Q: The target is 3-dehydroquinate dehydratase from Acholeplasmataceae, and the sequence may be one domain of it. The binder is a 79-residue minibinder.
Target sequence: MKLMVLNGPNLNFLGIREKEIYGNKTYQDLENYLKDYASKNNFELLIKQTNYEGELIDYMQKGYLEKYDGIILNPGALTHYSYSLYDAILAVKPLKVIEVHLTDPTKREDFRKKSVIKDVCFKSIAGLGFESYKKAIDCFL
Starting binder, the first baseline: GKDYVANAEIYFNFSKKEAKRFIEIAEKEKGLEVEQEGNIVFVYPSSEKTYKSEEEGFDEWFNEVMKIAKKVDEEFANQ

Predicted starting complex, target first:
Amino acid sequence: MKLMVLNGPNLNFLGIREKEIYGNKTYQDLENYLKDYASKNNFELLIKQTNYEGELIDYMQKGYLEKYDGIILNPGALTHYSYSLYDAILAVKPLKVIEVHLTDPTKREDFRKKSVIKDVCFKSIAGLGFESYKKAIDCFL
Amino acid sequence: GKDYVANAEIYFNFSKKEAKRFIEIAEKEKGLEVEQEGNIVFVYPSSEKTYKSEEEGFDEWFNEVMKIAKKVDEEFANQ
């Protein structure tokens, strides 16, 4: 089992400003959490974060070409406007992509509730913090 | 007592038959709110159900949603 976790723009700043909500949990904490989960469940996991749309697309293509079993994708704000990402997800089918988000969806701006990639993603899990990623992984195991 | 409303979202990109069946089952559950956009089904926690903590509420809500999704997947797996 080979899985890929891809984190889009600004996810490397996780936990820097919102200590009262998430405590001191950081992006490195997320990577450690997921690496530990992969070790305990004996599957291969590639974890990448990028602020560049094109690099995110390159990793998705790597997942297709190298025969990964699934992608867990937190695209950050690209979720709401990136039709290039939409096309990338479509192009790698039948490789399944599960959309994830850390953040609470309540009381957000209307545009933030919209996902332009929902029609091409397999599922989405949002609002559970790090557990959003873990539960997305569980869908492949 | 303690009141809790989970602030979470799951969506499923279903077939037309799967979406219809999922909604039929989910609407009978007090802890679930369901919205539909085409064949995409969105599921939220309902204020009609409370939990002891946010973490426990997310786990219980998620497990109920996925139980329904698994039942729907199984019903259509042999068709």
All structures and outcomes here are computed, not measured: plausible predictions from a structural model, still unverified. The first candidate has leucine in place of Asn7, in the loop before the binder's first strand. How does it fare?

A: It ranks worse, so Asn7 stays. In the baseline, Asn7 only grazes the target's Asp104 and Gly127. With Leu7, the model no longer settles on a dependable placement against the target. Perhaps a greasy side chain suits this polar, acidic spot poorly.

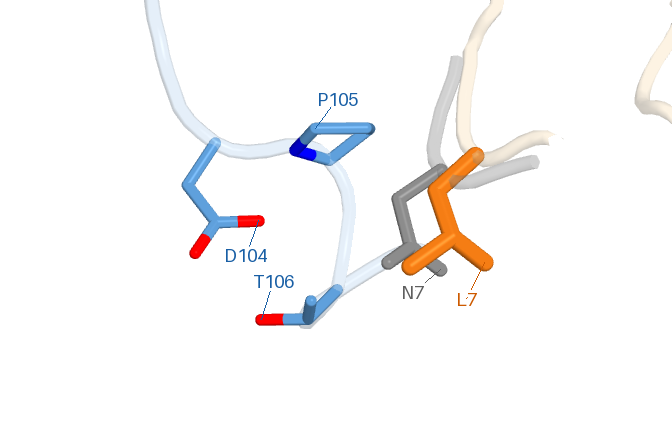
Leucine in place of Asn7 near target residues Asp104, Pro105 and Thr106, with the old side chain in gray, the new one in orange and the target in blue. These views use one predicted model apiece and draw its polar contacts as dashes; the description keeps to bonds found in a majority of the models.

Q: Now histidine in place of Phe58, on the binder's second helix. Is the smaller, more polar ring a gain or a loss?

A: This candidate outperforms the baseline in silico, and His58 is carried forward. Phe58 packs against the target's Leu128, and His58 does too. Elsewhere, the backbone of the binder's Asn13 gains a hydrogen bond with the backbone of the target's Phe122. Histidine evidently keeps enough ring surface for Leu128, though the contacts don't show why it does better.

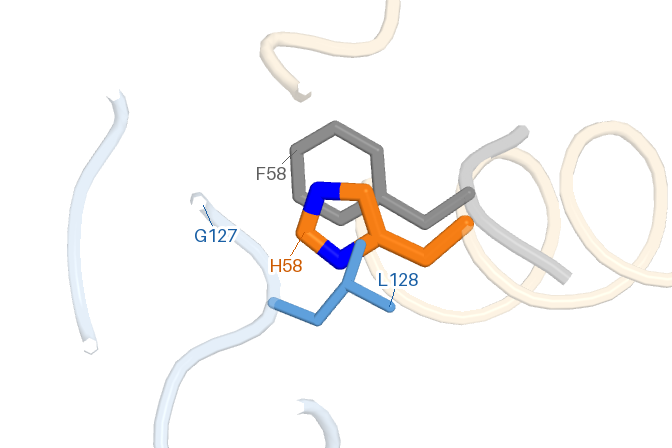
Histidine in place of Phe58, beside target residues Gly127 and Leu128.

Q: Two substitutions come together next: tryptophan in place of Glu37 on strand 2, and phenylalanine in place of Tyr44 on strand 3. What happens?

A: The pair ranks far worse and is dropped. Glu37 forms a salt bridge with the target's Lys118, while Tyr44 just brushes Thr106. In the variant, neither new side chain has a reliable position at the interface. Tryptophan has no charge to offer Lys118, which is a likely part of the problem, but the two changes aren't separated.

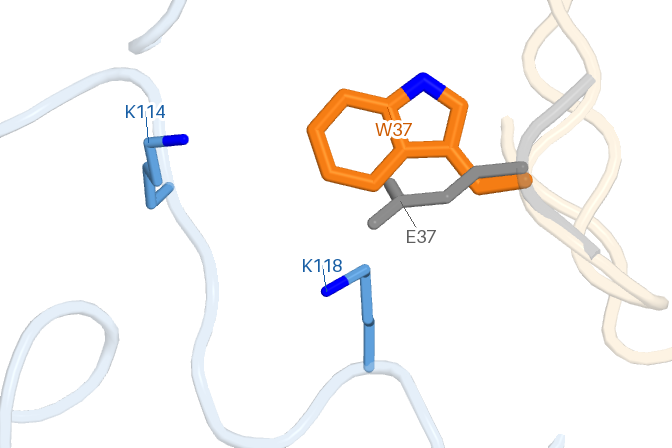
Tryptophan in place of Glu37, near target residues Lys114 and Lys118.

Q: What about a triple: glycine in place of Ala8 in the loop, glutamate in place of Asn13 on strand 1, and phenylalanine in place of His58, which restores the starting residue?

A: It underperforms the baseline by a wide margin, so all three are left out. The side chain of Asn13 hydrogen-bonds to the backbone of target residues Lys118, Asp119 and Cys121. Ala8 makes only light contact around Asp104 and Ala126 to Leu128, and His58 packs on Leu128. None of this survives with any certainty. A negative charge close to Asp119 may be unwelcome, but no single substitution can be blamed.

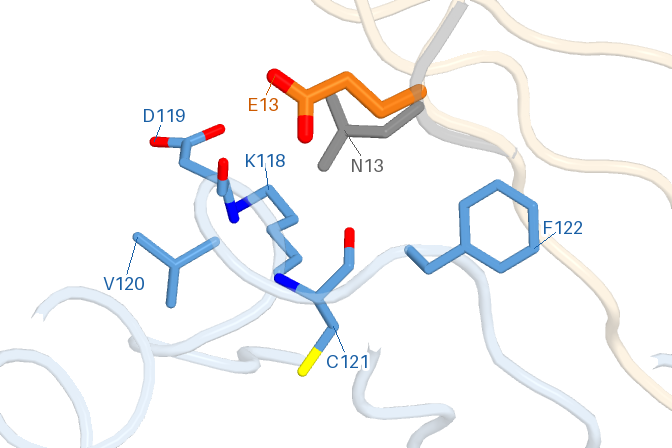
Glutamate in place of Asn13, laid onto the earlier design's pose, with target residues Lys118 to Phe122.

Q: Next, two changes on strand 1: proline in place of Glu9 and lysine in place of Phe12. Does the strand tolerate them?

A: The prediction is far worse, and the baseline stands. Glu9 pairs through its backbone with the backbone of the target's Ala126, although its acidic side chain lies near Asp104, a like charge. Phe12 packs on Lys123. The variant has no trustworthy interface. Proline is a poor fit for a paired strand, and Lys12 would bring positive charge towards Lys123; either could contribute.

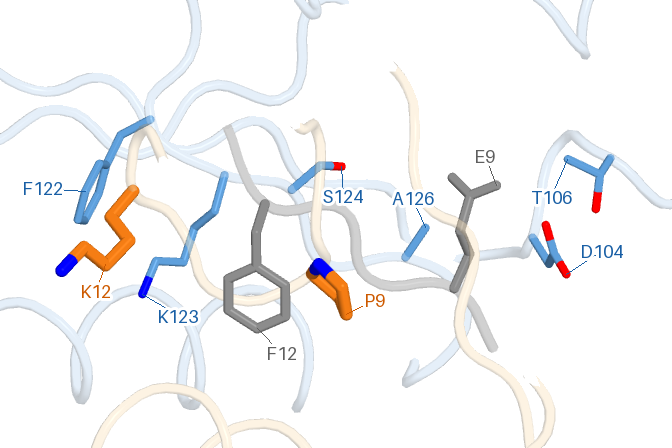
Proline in place of Glu9 and lysine in place of Phe12, laid onto the earlier design's pose, near target residues including Asp104, Lys123 and Ala126.

Q: Consider arginine in place of Tyr11 on strand 1, together with leucine in place of Ile40 on strand 3. Does a positive charge help here?

A: This candidate ranks better, and both substitutions join the baseline. Tyr11 hydrogen-bonds to the target's Glu99 and packs on several neighbors. Arg11 makes a salt bridge with Glu99, still packs on Lys118 and Ser124, and keeps the backbone pairing with Ser124. Leu40 packs on Lys118 but no longer on Asp119. Some contacts of Ile10 and Asn13 are lost, so the gain isn't free. Opposite charges at Glu99 probably help, though the pair was tested only together.

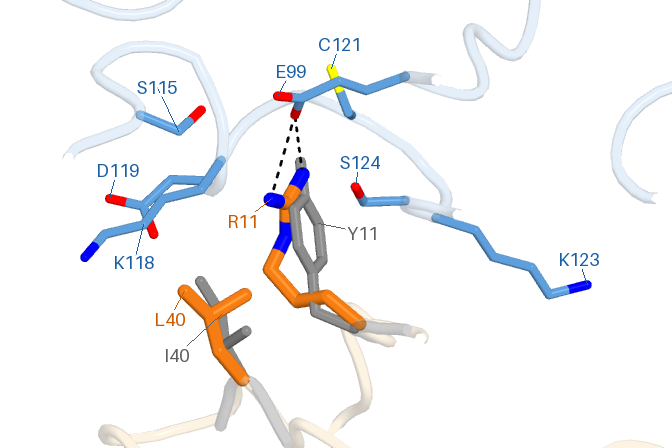
Arginine in place of Tyr11 and leucine in place of Ile40, near target residues including Glu99, Lys118 and Ser124.

Q: Leucine in place of Asn7 returns, now with proline in place of Asn13. What does the model make of it?

A: It falls far behind the baseline, and neither change is kept. Asn7 packs on the target's Lys107 here, and the side chain of Asn13 hydrogen-bonds to the backbone of Asp119. The variant is not docked with any assurance. Proline lacks asparagine's polar side chain, so it cannot replace that bond, but Leu7 may share the blame.

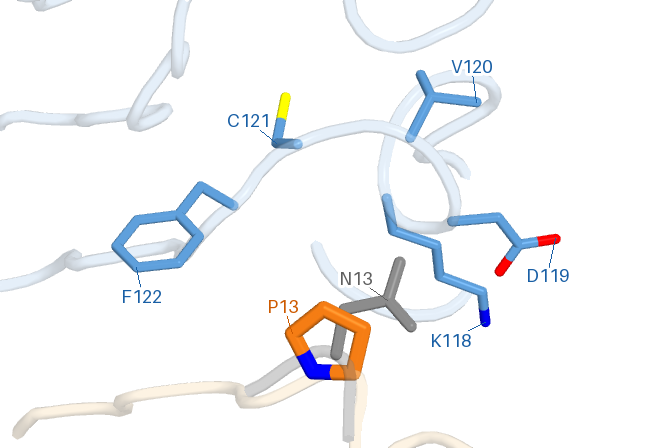
Proline in place of Asn13, with target residues Lys118 to Phe122.

Q: How about glutamine in place of Arg11, plus lysine in place of Glu35 on strand 2?

A: The candidate ranks worse, so Arg11 and Glu35 remain. Gln11 still packs on the target's Lys118 and Ser124 and hydrogen-bonds to the backbone of Lys118, but the salt bridge with Glu99 is gone. Position 35 has no steady target contact either way. Met66 gains packing on Lys123, which does not make up the difference. Losing the charge opposite Glu99 is the likeliest reason.

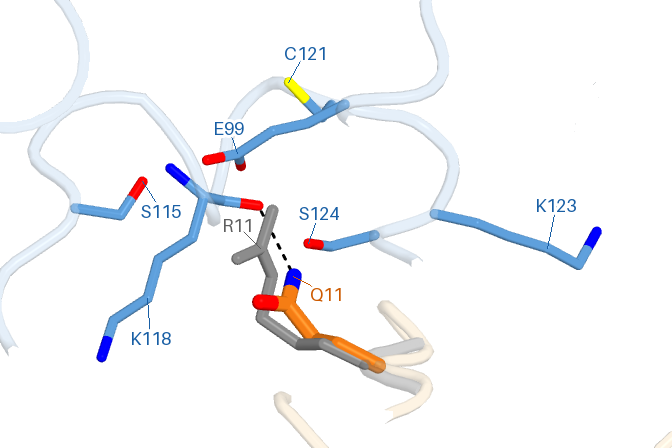
Glutamine in place of Arg11, near target residues including Glu99, Lys118 and Ser124.

Q: Another triple: tryptophan in place of Ile10 on strand 1, aspartate in place of Glu37 on strand 2, and glutamate in place of Met66 on helix 2. Better or worse?

A: Far worse, and the baseline is unchanged. Locally, the picture is mixed. Trp10 packs on the target's Ile125, where Ile10 only touched Ser124 lightly, and Asp37 keeps the salt bridge with Lys118. Glu66, however, loses Met66's slight contacts with Lys123 and Cys139, and Asp59 loses its salt bridge with Lys135. Weaker helix contacts may matter, but they hardly account for so large a drop.

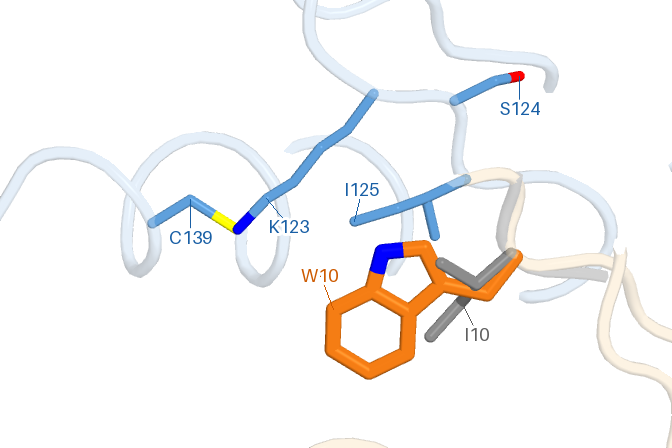
Tryptophan in place of Ile10, near target residues Lys123, Ser124, Ile125 and Cys139.

Q: Take isoleucine in place of Phe12 on strand 1, methionine in place of Glu35 on strand 2, and aspartate in place of Glu48 in a loop. What is the result?

A: The trio outperforms the baseline in silico and is carried forward. Ile12 packs on the target's Lys123 just as Phe12 did, so a smaller hydrophobic side chain is enough there. Met35 and Asp48 have no steady target contact, like the residues they replace. Elsewhere, Asn13 regains its backbone pairing with Phe122, and His58 adds a hydrogen bond to Glu131. Which substitution brings the gain is unclear.

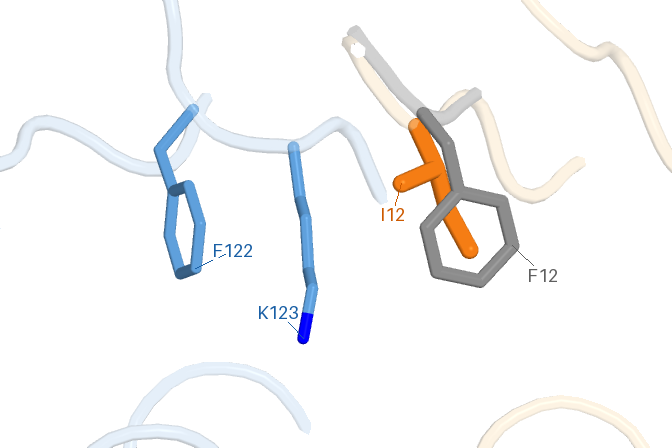
Isoleucine in place of Phe12, beside target residues Phe122 and Lys123.

Q: Glutamate in place of Asn13 comes up again, this time with glutamine in place of Ala8. Does the new partner change the picture?

A: No: the candidate ranks far worse and is set aside. In the baseline, Asn13 hydrogen-bonds through its side chain to the backbone of the target's Asp119 and through its own backbone to Phe122. Ala8 rests lightly near Asp104 and Gly127. The model cannot place the variant convincingly. Glutamate's charge near Asp119 is again a plausible cause, yet the larger Gln8 could also disturb the fit.

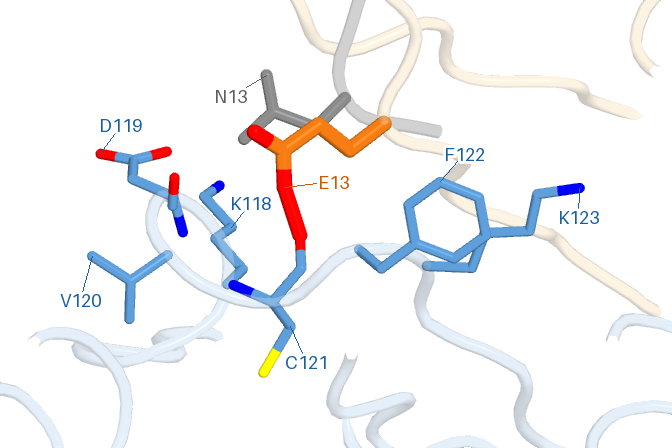
Glutamate in place of Asn13, with target residues Lys118 to Lys123.

Q: Since Glu9 lies near the acidic Asp104, what does isoleucine in its place do, combined with arginine in place of His58?

A: The pair underperforms the baseline, so Glu9 and His58 stay. Ile9 keeps the backbone pairing with the target's Ala126, adds packing on it and removes the like charge near Asp104. Arg58 still packs on Leu128 but loses His58's hydrogen bond to Glu131. That loss may count, but the contacts leave much unexplained.

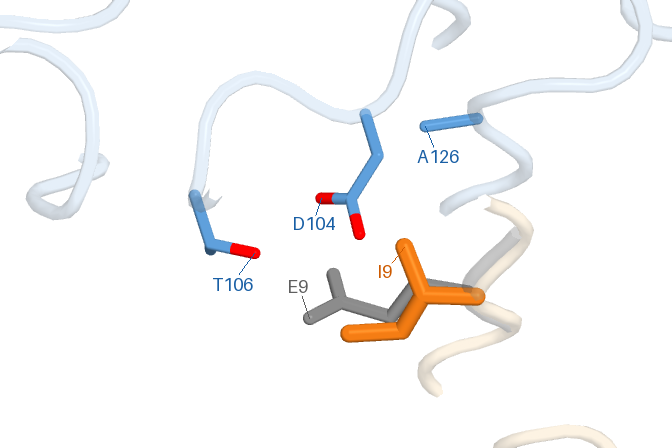
Isoleucine in place of Glu9, near target residues Asp104, Thr106 and Ala126.

Q: Now alanine in place of Ser46, in a loop, and tyrosine in place of Trp61, on helix 2. Do such peripheral positions matter?

A: The candidate ranks better, and both substitutions are kept. Position 46 has no steady target contact before or after, and Tyr61, like Trp61, only skims Leu128. The visible gains lie elsewhere: Ile10 packs on Ile125, Asn13's side chain bonds to the backbone of Cys121, and Phe62 packs on Asp138. How the two changes would produce these is not evident.

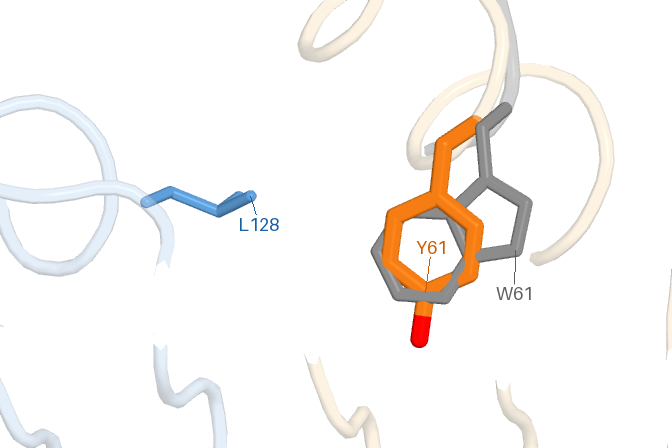
Tyrosine in place of Trp61, beside target residue Leu128.

Q: Three contact positions change at once: histidine in place of Arg11, asparagine in place of Leu40, and histidine in place of Phe62 on helix 2. What is predicted?

A: A far worse result, and none is adopted. Arg11 holds the salt bridge with the target's Glu99, Leu40 packs on Lys118, and Phe62 packs on Ile125, Lys135, Asp138 and Cys139. The variant shows no dependable version of these. Two hydrophobic side chains become more polar, which probably weakens the packing, but the individual effects can't be told apart.

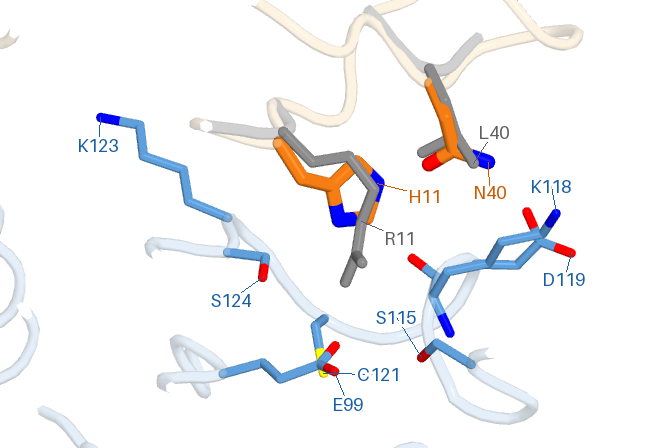
Histidine in place of Arg11 and asparagine in place of Leu40, laid onto the earlier design's pose, near target residues including Glu99, Lys118 and Ser124.

Q: Lysine in place of Arg11 keeps the positive charge. Paired with glutamine in place of Glu55 on helix 2, is that enough?

A: It ranks worse, so the baseline keeps Arg11 and Glu55. Lys11 retains the backbone pairing and packing with Ser124 but loses both the salt bridge with Glu99 and the packing on Lys118. Gln55 gains a hydrogen bond to Glu131, which Glu55 barely meets. Lys11 therefore looks the likelier culprit: charge alone doesn't appear to replace arginine here.

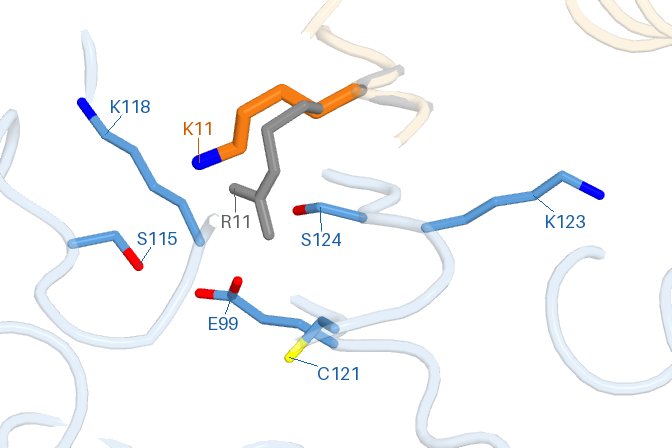
Lysine in place of Arg11, near target residues including Glu99, Lys118 and Ser124.

Q: Glutamine in place of Glu55 reappears, with leucine in place of Ala6 in the first loop and tyrosine in place of Phe42 on strand 3. How does this trio do?

A: It outperforms the baseline in silico, and all three are carried forward. Leu6 packs on the target's Leu128, where Ala6 had no steady contact. Tyr42 lightly touches Lys118. Gln55 hydrogen-bonds to Glu131, while His58 gives up its own bond there. Added hydrophobic contact and the removal of a negative charge near Glu131 both fit the gain, but neither is isolated.

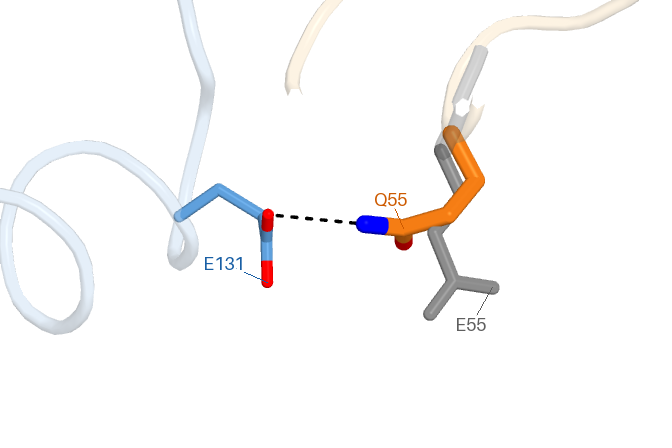
Glutamine in place of Glu55, beside target residue Glu131.

Q: Finally, aspartate in place of Asn13, close to it in size, with valine in place of Met66. Does the similar shape suffice?

A: It does not: the candidate ranks far worse, and the baseline stands. Asn13 bonds through its side chain to the backbone of the target's Asp119 and Cys121, and through its own backbone to Phe122. Met66 packs on Lys123 and Cys139. No reliable interface remains. Aspartate's negative charge near Asp119 is a reasonable suspect, though the shorter Val66 may contribute.

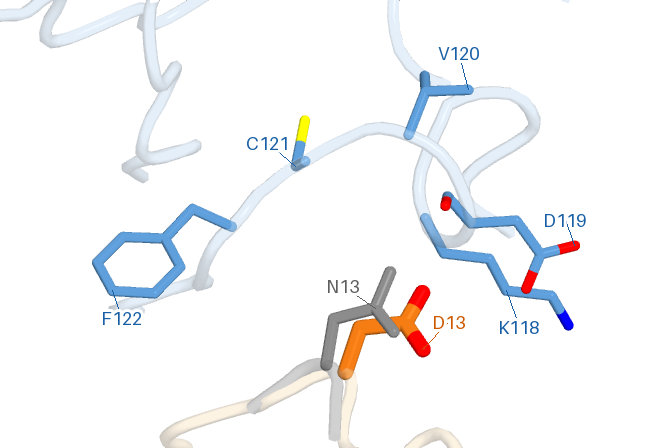
Aspartate in place of Asn13, laid onto the earlier design's pose, with target residues Lys118 to Phe122.

Q: Which design is best overall, then?

A: The candidate with Leu6, Tyr42 and Gln55, built on the earlier gains. It ranks far better than the starting design, and its predicted interface is well defined.
Final binder: GKDYVLNAEIRINFSKKEAKRFIEIAEKEKGLEVMQEGNLVYVYPASDKTYKSEQEGHDEYFNEVMKIAKKVDEEFANQ

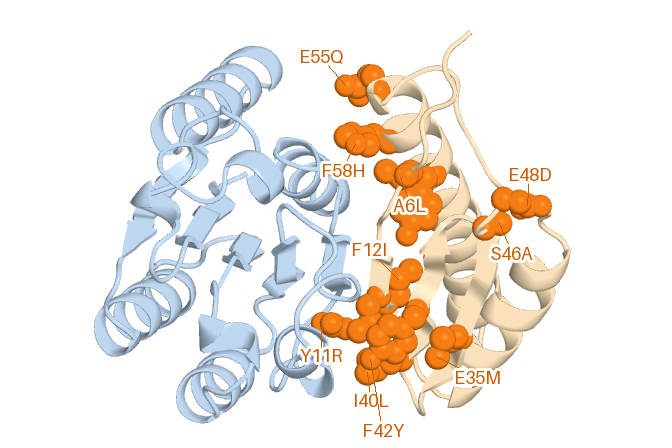
The whole final complex, with the target in pale blue, the binder in pale orange and the side chains that differ from the start as orange spheres.

Q: What does this target want from a binder?

A: The predictions favor a first strand that pairs with the target's edge, through the backbones of Glu9, Arg11 and Asn13. Proline at 9 or 13 appears only in candidates that fall far. Position 13 favors asparagine, whose side chain reaches the target's backbone; glutamate, aspartate and proline all accompany large drops, though never alone.

Position 11 favors arginine, facing Glu99 and packing on Lys118. Glutamine, lysine and histidine all appear in weaker candidates. An acid at 37 suits Lys118, and Asp59 does the same for Lys135, but Asp37 kept its salt bridge in a candidate that still failed, so one good contact is not enough.

Hydrophobic side chains suit positions 6, 10, 12, 40, 62 and 66, with moderate size sufficing at 12. Polar replacements at 12, 40, 62 and 66 occur only in poorer combinations. On helix 2, histidine at 58 is favored over the original phenylalanine, the clearest single-substitution gain, and glutamine at 55 can bond to Glu131. Leucine at 7 is best avoided, as it ranks worse even alone.